# Mutating an antibody Fv against FliE

The target is the flagellar hook-basal body complex protein FliE from Nostocales, possibly just one domain of it.

Target (residues written without a prefix): MEYRKLFQQQLKTLEELGEQIENDAGGQIEESPKNEHGMFINQELANDTFAAVLAAQEIKAIVQRFQAYLNNSQQA

Starting Fv (H: for heavy, L: for light, each numbered sequentially): VH: EVKLEESGGGLVQAGGSMKLSCVASGFTFSKYAMNWVRQSPEKGLEWVAEIRRKAKSYATHYAESVKGRFSISRDDSRSTVYLQMNNLRAEDTGIYYCTRVLGGDIQFILYWGQGTSVTVSS VL: DIVLTQSPASLAVSPGQRATISCRPSESLSEDENMFVNWFQQKPGQPPKLLIYANSNLKSGVPARFTGSGSGTDFSLNIHPMEEDDIAMYFCQQFTVRPTTFGGGTKLEIK

Co-folded model of the target and the binder:
Amino acid sequence: MEYRKLFQQQLKTLEELGEQIENDAGGQIEESPKNEHGMFINQELANDTFAAVLAAQEIKAIVQRFQAYLNNSQQA
Amino acid sequence: EVKLEESGGGLVQAGGSMKLSCVASGFTFSKYAMNWVRQSPEKGLEWVAEIRRKAKSYATHYAESVKGRFSISRDDSRSTVYLQMNNLRAEDTGIYYCTRVLGGDIQFILYWGQGTSVTVSS
Amino acid sequence: DIVLTQSPASLAVSPGQRATISCRPSESLSEDENMFVNWFQQKPGQPPKLLIYANSNLKSGVPARFTGSGSGTDFSLNIHPMEEDDIAMYFCQQFTVRPTTFGGGTKLEIK
């Protein structure tokens, strides 16, 4: 059972890192330079930022799924 | 998994009022702008209203076709967004989707609810 | 507001062949700037589902037979090879110039 507790601690750390990445990339989306009509000036940076936010959300979803598995196994 | 569940639609007479609700789950609601999008056979998909997150003072924006008649609001403690619709017209008829953006306040629509049907009779 | 003109409005494609759907914005503000366009699939009785984001990026879990391309005033969704599961309505959306707007849709059918 010590390994389950270790895995849960590691998953919590990974979830927190995913949250940090999402917050940083979301900030870049809002702070990206735009012209007077609202069009992004740095399109490649905007694309990378969109991809980063999506990836962070997927990491958090994977973490949640594994946490649910571990919780159910403990009740047995 | 992100879930958006609209309710409150139905049949209403022209000039009437209706309030839609959308309950969100599977994400930290207060970190996202929320939008209403409607769909009709005549006009297709049409953005209706936006409410930004608390960090942006819950700023609201409306399509010209609904400005002055519709009001969007949110309750972060209940993970719920609302659309108050007043002085309804036949052209407001359609399916109303609650939507969540990718992140921030950009109108990158990512998740959609199942929609709630609104029919405005003359 | 930016009007997105989708063409064709309806398209029938044989299985295994290529389907191409066009989305053309009413304006372009500068030759150095692109609108960002998303592509959605909508099956009957379901909400739209994101396929391609920001012109050419494939959403995780979407088959690689879907590709997006284009810039400036001409964006396209390409499906190759066409499969029966791809029968649906397809919509483009631009989210760069406020307010966000949608194309009129393309009905994709099996020939």
């Amino acid at each position: 059972m010590e390994y389950r507790k270790l895995f849960q601690q590691q998953l919590k750390t990974l979830e927190e890192l995913g949250e940090q990445i999402e917050n940083d990339a979301g900030g870049q989306i809002e702070e990206s330079p735009k012209n007077e009509h609202g069009m992004f000036i740095n399109q490649e940076l905007a694309n990378d930022t969109f991809a980063a936010v999506l990836a962070a959300q997927e990491i958090k979803a994977i973490v949640q799924r594994f946490q649910a598995y571990l919780n159910n196994s403990q009740q047995a | 998994e992100v879930k958006l569940e609209e309710s409150g639609g139905g049949l209403v007479q022209a000039g009437g009022s209706m309030k839609l609700s959308c309950v969100a789950s599977g994400f930290t609601f207060s970190k996202y702008a929320m939008n209403w999008v409607r769909q009709s056979p005549e006009k297709g998909l049409e953005w209706v209203a936006e409410i930004r997150r608390k960090a942006k003072s819950y700023a609201t924006h409306y399509a010209e076709s609904v400005k002055g008649r519709f009001s969007i609001s949110r309750d972060d403690s209940r993970s719920t967004v609302y659309l108050q619709m007043n002085n309804l017209r036949a052209e407001d008829t359609g399916i109303y989707y609650c939507t969540r953006v990718l992140g921030g306040d950009i109108q990158f629509i990512l998740y959609w609810g199942q929609g709630t049907s609104v029919t405005v009779s003359s | 507001d930016i009007v997105l003109t989708q063409s064709p409005a309806s398209l029938a494609v044989s299985p295994g062949q290529r389907a191409t759907i066009s989305c053309r914005p009413s304006e372009s503000l500068s030759e150095d700037e692109n609108m960002f366009v998303n592509w959605f699939q909508q099956k009957p009785g379901q909400p739209p589902k994101l396929l391609i984001y920001a012109n050419s990026n494939l959403k995780s879990g979407v088959p690689a037979r879907f590709t997006g391309s284009g810039s400036g005033t001409d964006f396209s969704l390409n499906i190759h090879p066409m499969e029966e599961d791809d029968i649906a309505m397809y919509f483009c959306q631009q989210f760069t110039v406020r307010p966000t707007t949608f194309g009129g849709g393309t009905k994709l059918e099996i020939k």

Nothing here was tested at the bench: the structures and the effects of the mutations all came from prediction.

## CDR-H3 against the helices

The first variant was H:G103→Y in CDR-H3, where the glycine had no consistent contact with the target. It scored above the starting design and became the current lead. The tyrosine packed against helical residues E22, G26, E30 and V53, while H:K31 gained a salt bridge to E22. The ring probably filled space that glycine had left empty, helped by the absence of a side chain on target G26.

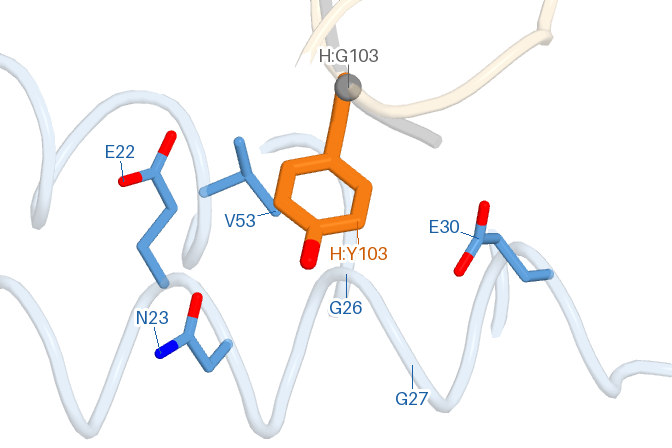
H:G103→Y beside target E22, N23, G26, G27, E30 and V53, with the old side chain in gray, the new one in orange and the target in blue. The close-ups each come from a single predicted structure, whose polar contacts are dashed; the text follows the consensus of the predictions, so the two can differ.

Next door, H:L102→A shortened a leucine that lay against F50, V53 and L54 and hydrogen-bonded through its backbone to Q57. Predicted affinity was lower than the lead's, so leucine stayed. Alanine kept the backbone bond but lost the packing, which suggests that this hydrophobic patch needs a side chain long enough to cover it.

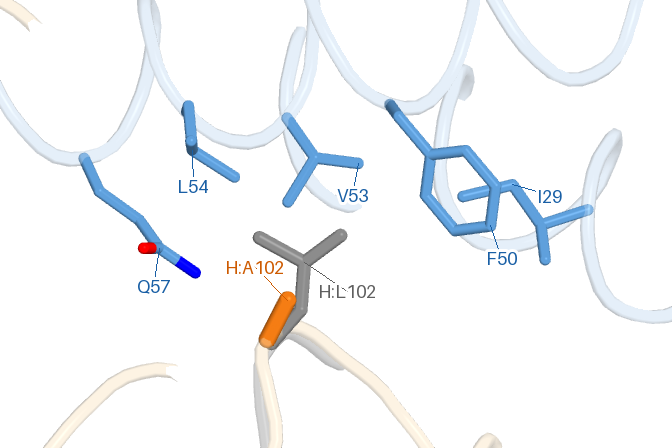
H:L102→A with target I29, F50, V53, L54 and Q57.

## CDR-H1 and the light-chain face

H:K31→Q and L:F36→V came together. The CDR-H1 lysine had formed salt bridges with E19 and E22 and a hydrogen bond with N23, despite sitting near the positive K60. The CDR-L1 phenylalanine had rested on F40, Q43, A46 and F50. This variant was a poorer predicted binder and was dropped. Glutamine found no stable partner, valine reached only Q43, and hydrogen bonds to Q57, Q43 and N47 disappeared elsewhere. Losing either the charge pairing or the aromatic packing could have been responsible.

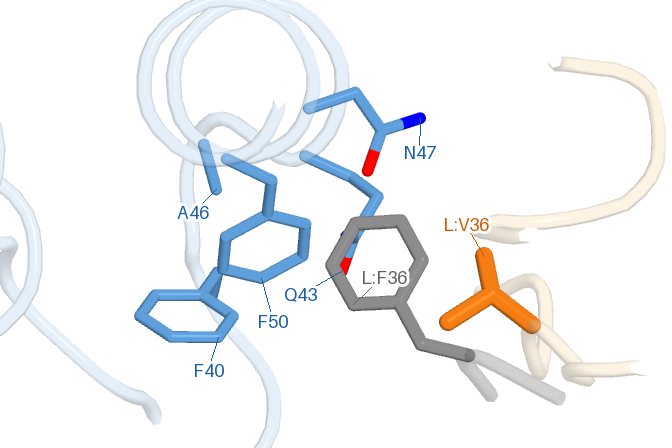
L:F36→V with target F40, Q43, A46, N47 and F50.

H:G26→A altered a CDR-H1 glycine that only grazed Q64. The variant scored level with the lead and was not kept. Alanine grazed Q64 too, so the position seemed too peripheral for a methyl group to matter.

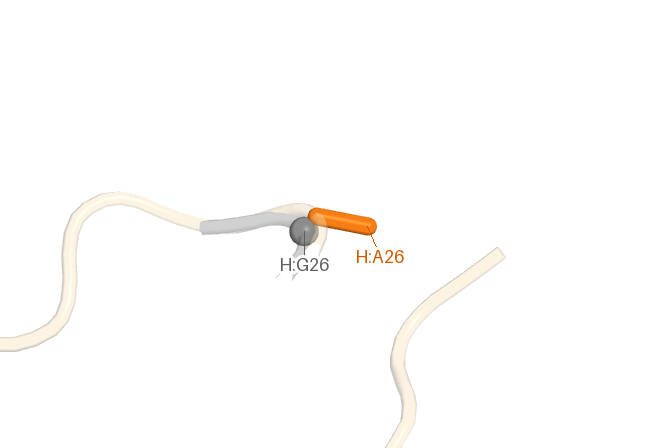
H:G26→A, with no target residue near enough to draw.

Another variant paired L:D32→F with L:Y53→L. The CDR-L1 aspartate had only brushed Q43, whereas the framework tyrosine had packed on F50, A51 and L54. The pair scored far below the lead, which stayed in place. Phenylalanine made no lasting contact, and leucine retained only L54. In the heavy chain, H:K31 lost its bonds to E19, E22 and N23, suggesting that the whole Fv had shifted. Weakened support from position 53 was a plausible cause, but neither mutation was tested alone.

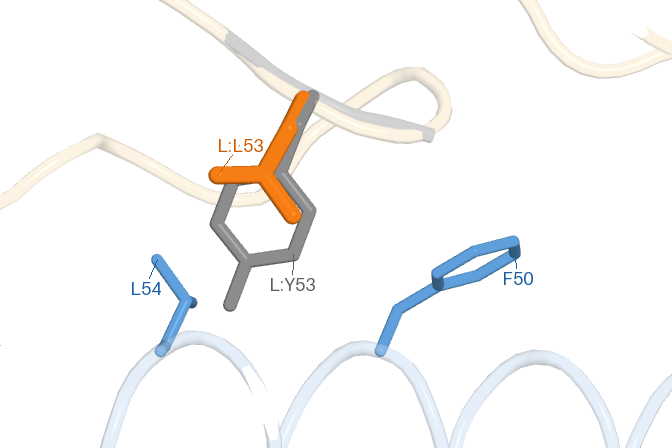
L:Y53→L with target F50 and L54, the old binder superimposed on the new pose.

In CDR-L1, L:N34→S replaced an asparagine that held Q43 through a backbone hydrogen bond. Predicted affinity was essentially unchanged, and the lead kept asparagine. Serine made the same bond, as one would expect of an interaction that does not use the binder's side chain.

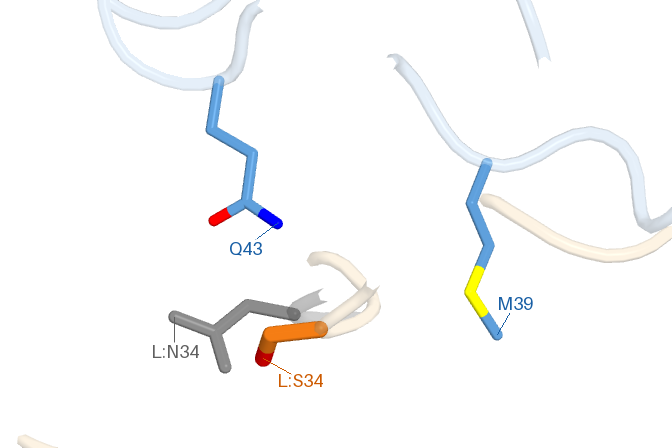
L:N34→S with target M39 and Q43.

L:F36→N removed the ring that lay on F40, Q43, A46 and F50, this time as a single mutation. It scored about the same as the lead and was not adopted. Asparagine hydrogen-bonded to Q43, possibly making up for some lost packing, although the bonds from L:N34 to Q43 and L:N57 to N47 also went. The ring was apparently dispensable. That pointed some suspicion at H:K31→Q in the earlier pair, though valine cannot form asparagine's hydrogen bond and may have cost something too.

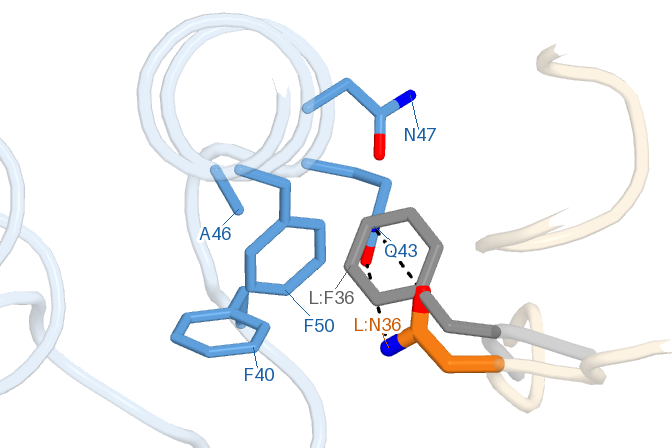
L:F36→N with target F40, Q43, A46, N47 and F50.

L:A54→S added a hydroxyl to a CDR-L2 alanine that packed against F50. The result was a comparable predicted binder, so alanine remained. Serine hydrogen-bonded to N47 instead, seemingly an even trade where a hydrophobic patch meets polar surface.

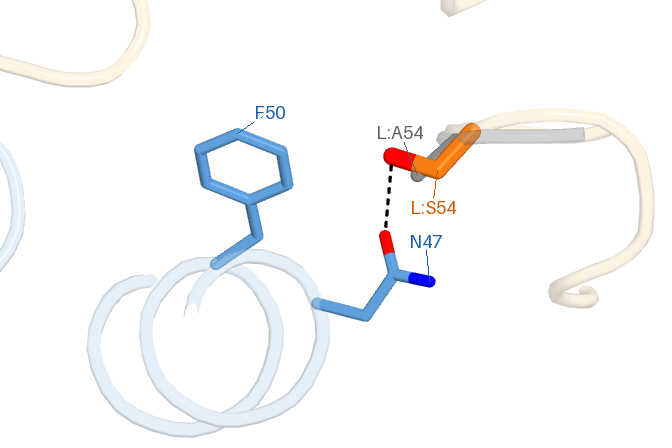
L:A54→S with target N47 and F50.

L:D32→E lengthened the aspartate at the fringe of Q43 while preserving its charge. Predicted affinity hardly moved, and the lead was unchanged. Glutamate had no steady partner, consistent with a side chain facing mostly solvent.

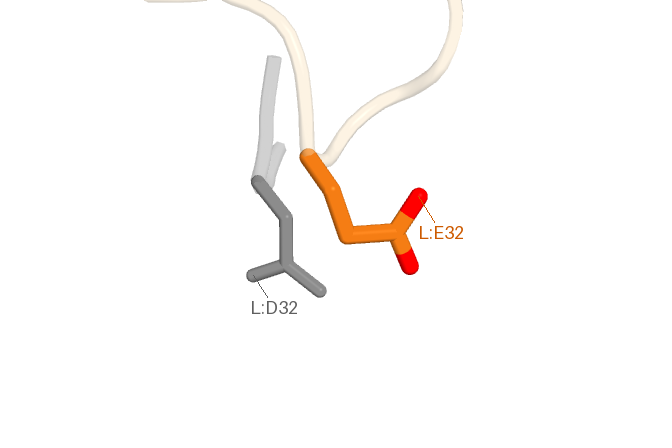
L:D32→E, with no target residue within drawing range.

## CDR-H3 and CDR-L2 along the helices

H:Y103→I and H:I106→R changed CDR-H3 in two places. The tyrosine had covered E22, G26, E30 and V53, and the isoleucine had packed on I29 and F50. The variant scored below the lead and was discarded. The new isoleucine touched only E22 and V53, and arginine made no stable contact. H:K56 picked up a salt bridge to E30, evidently too little to compensate. Both the smaller footprint at 103 and a charge facing hydrophobic residues at 106 may have hurt.

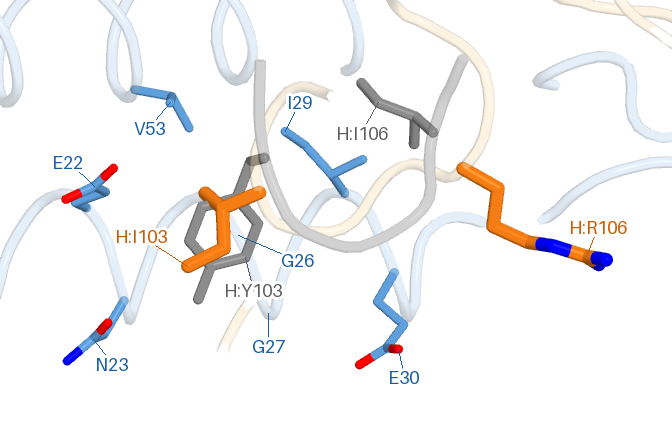
H:Y103→I and H:I106→R with target E22, N23, G26, G27, I29, E30 and V53.

At L:S60→N, the original CDR-L2 serine had been in only marginal contact with E58. This variant scored on a par with the lead and was not carried forward. Asparagine both packed against E58 and hydrogen-bonded to it. An exposed hydrogen bond competes with water, which may explain why it brought no gain.

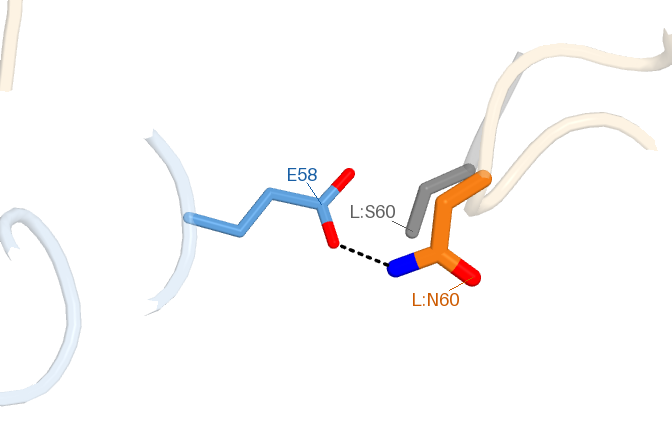
L:S60→N with target E58.

## CDR-L1 and the target loop

L:L29→F enlarged a CDR-L1 leucine that sat against H37 and M39 in the target's loop. Predicted affinity was higher, making this the current lead. Phenylalanine touched the same residues, while L:T96 gained packing on F40 and L:F36 on N47, and some contacts with M39 and A51 were lost elsewhere. Aromatic rings pair well with histidine and methionine, so a closer fit was a reasonable explanation, though the contacts alone did not establish it.

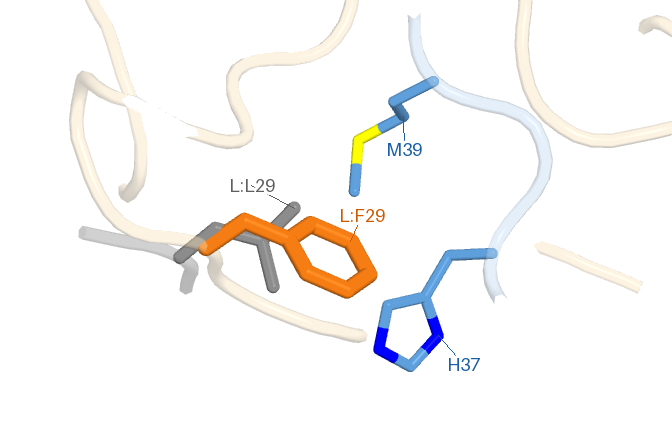
L:L29→F with target H37 and M39.

H:G26→S was then combined with L:E33→G. The heavy-chain glycine had skimmed Q64, and the CDR-L1 glutamate had only lightly touched N35, H37, M39 and Q43. The variant was a better predicted binder and took over as the current lead with both mutations. Serine still only skimmed Q64, and the new glycine lay loosely by N35, M39, F40 and I41. However, L:N34 now formed a backbone-to-backbone hydrogen bond with F40, and H:I106 moved its packing from I29 to F50. Glycine may have let CDR-L1 settle against the target loop. The earlier neutral alanine at H:26 fitted that reading, but neither mutation was isolated.

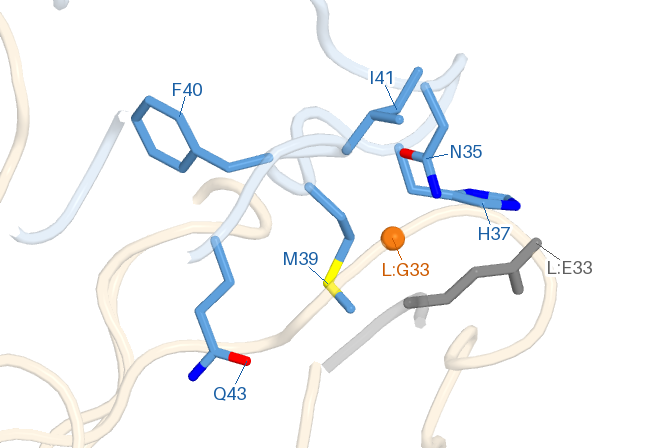
L:E33→G with target N35, H37, M39, F40, I41 and Q43.

L:F29→L restored the original residue in this new background, removing the ring from H37 and M39. It scored below the lead, so phenylalanine stayed. Leucine still reached both residues; elsewhere, L:N57 lost its bond to N47 and H:I106 regained I29. The preference for phenylalanine had now appeared in both directions, suggesting that shape mattered even when the partners were identical.

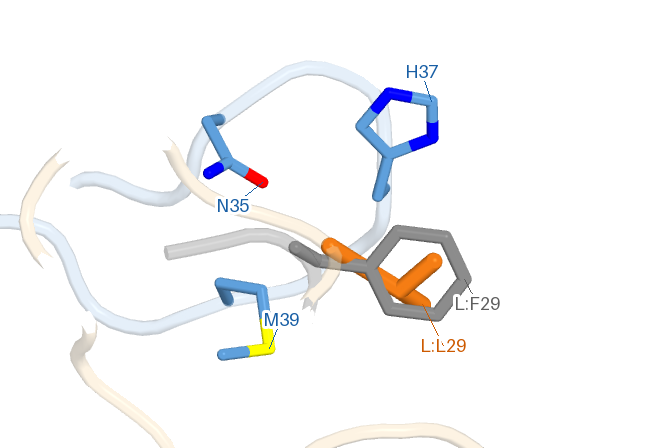
L:F29→L with target N35, H37 and M39.

## The heavy chain and the target's glutamates

H:G104→S gave a side chain to a CDR-H3 glycine that made only glancing contact with E30. Predicted affinity stayed about level, and glycine was retained. Serine hydrogen-bonded to E30, and L:N34 gained a bond to the backbone of I41. As at E58, bonding to a glutamate perhaps did little more than replace water.

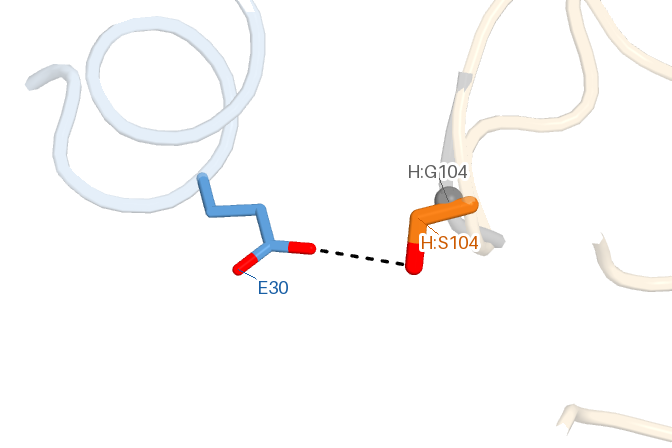
H:G104→S with target E30.

H:K31→Y came with L:D32→L. The lysine had bridged E19 and E22 and bonded to N23, with K60 close by, while the aspartate by then packed on N35. This was a poorer predicted binder and did not replace the lead. Tyrosine made just a hydrogen bond to E19, and leucine bonded to N35 through its backbone. The backbone bond between L:N34 and F40 was lost, as was packing by H:Y103 on E30 and H:I106 on F50. Removing the positive charge or disturbing CDR-L1 could each have accounted for the drop.

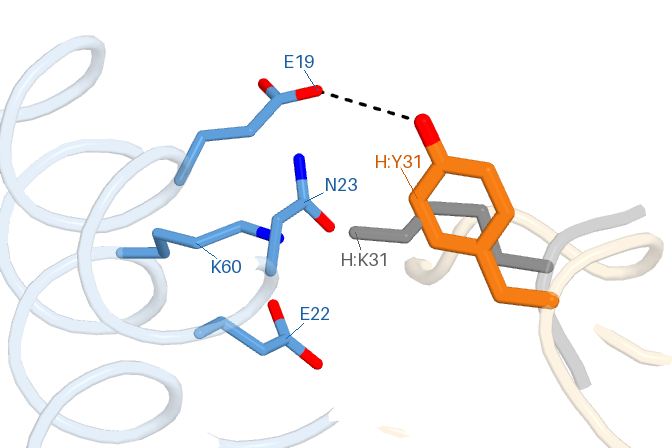
H:K31→Y with target E19, E22, N23 and K60.

## What FliE wants from a binder

The best design carried H:G103→Y, L:L29→F, H:G26→S and L:E33→G. It scored far above the start, with a modelled interface of moderate confidence.

Final Fv: VH: EVKLEESGGGLVQAGGSMKLSCVASSFTFSKYAMNWVRQSPEKGLEWVAEIRRKAKSYATHYAESVKGRFSISRDDSRSTVYLQMNNLRAEDTGIYYCTRVLYGDIQFILYWGQGTSVTVSS VL: DIVLTQSPASLAVSPGQRATISCRPSESFSEDGNMFVNWFQQKPGQPPKLLIYANSNLKSGVPARFTGSGSGTDFSLNIHPMEEDDIAMYFCQQFTVRPTTFGGGTKLEIK

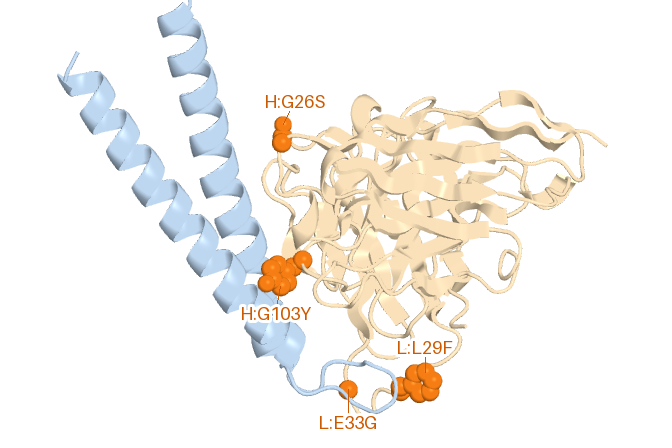
The final complex, with FliE in pale blue, the Fv in pale orange and side chains that differ from the start as orange spheres.

The predictions favored hydrophobic coverage of the helical patch at F50, V53 and L54, most clearly by leucine at H:102. H:I106 and L:Y53 also packed there and looked worth keeping, although each was changed only in a pair. Aromatic side chains were favored at two sites: tyrosine at H:103, over E22, G26 and E30, and phenylalanine at L:29, against H37 and M39.

More tentatively, the predictions favored lysine at H:31 facing E19 and E22, since both paired variants that removed it scored below their lead. Glycine at L:33, seen only alongside H:G26→S, may have helped CDR-L1 pair with the backbone of F40. L:36 tolerated asparagine as well as phenylalanine.

The changes to avoid, by these predictions, were trimming H:102 and returning L:29 to leucine, and probably also shrinking H:103 or L:53, putting a charge at H:106, or swapping L:32 for a large hydrophobic residue. New hydrogen bonds to E30, N47 or E58 brought no predicted gain in affinity.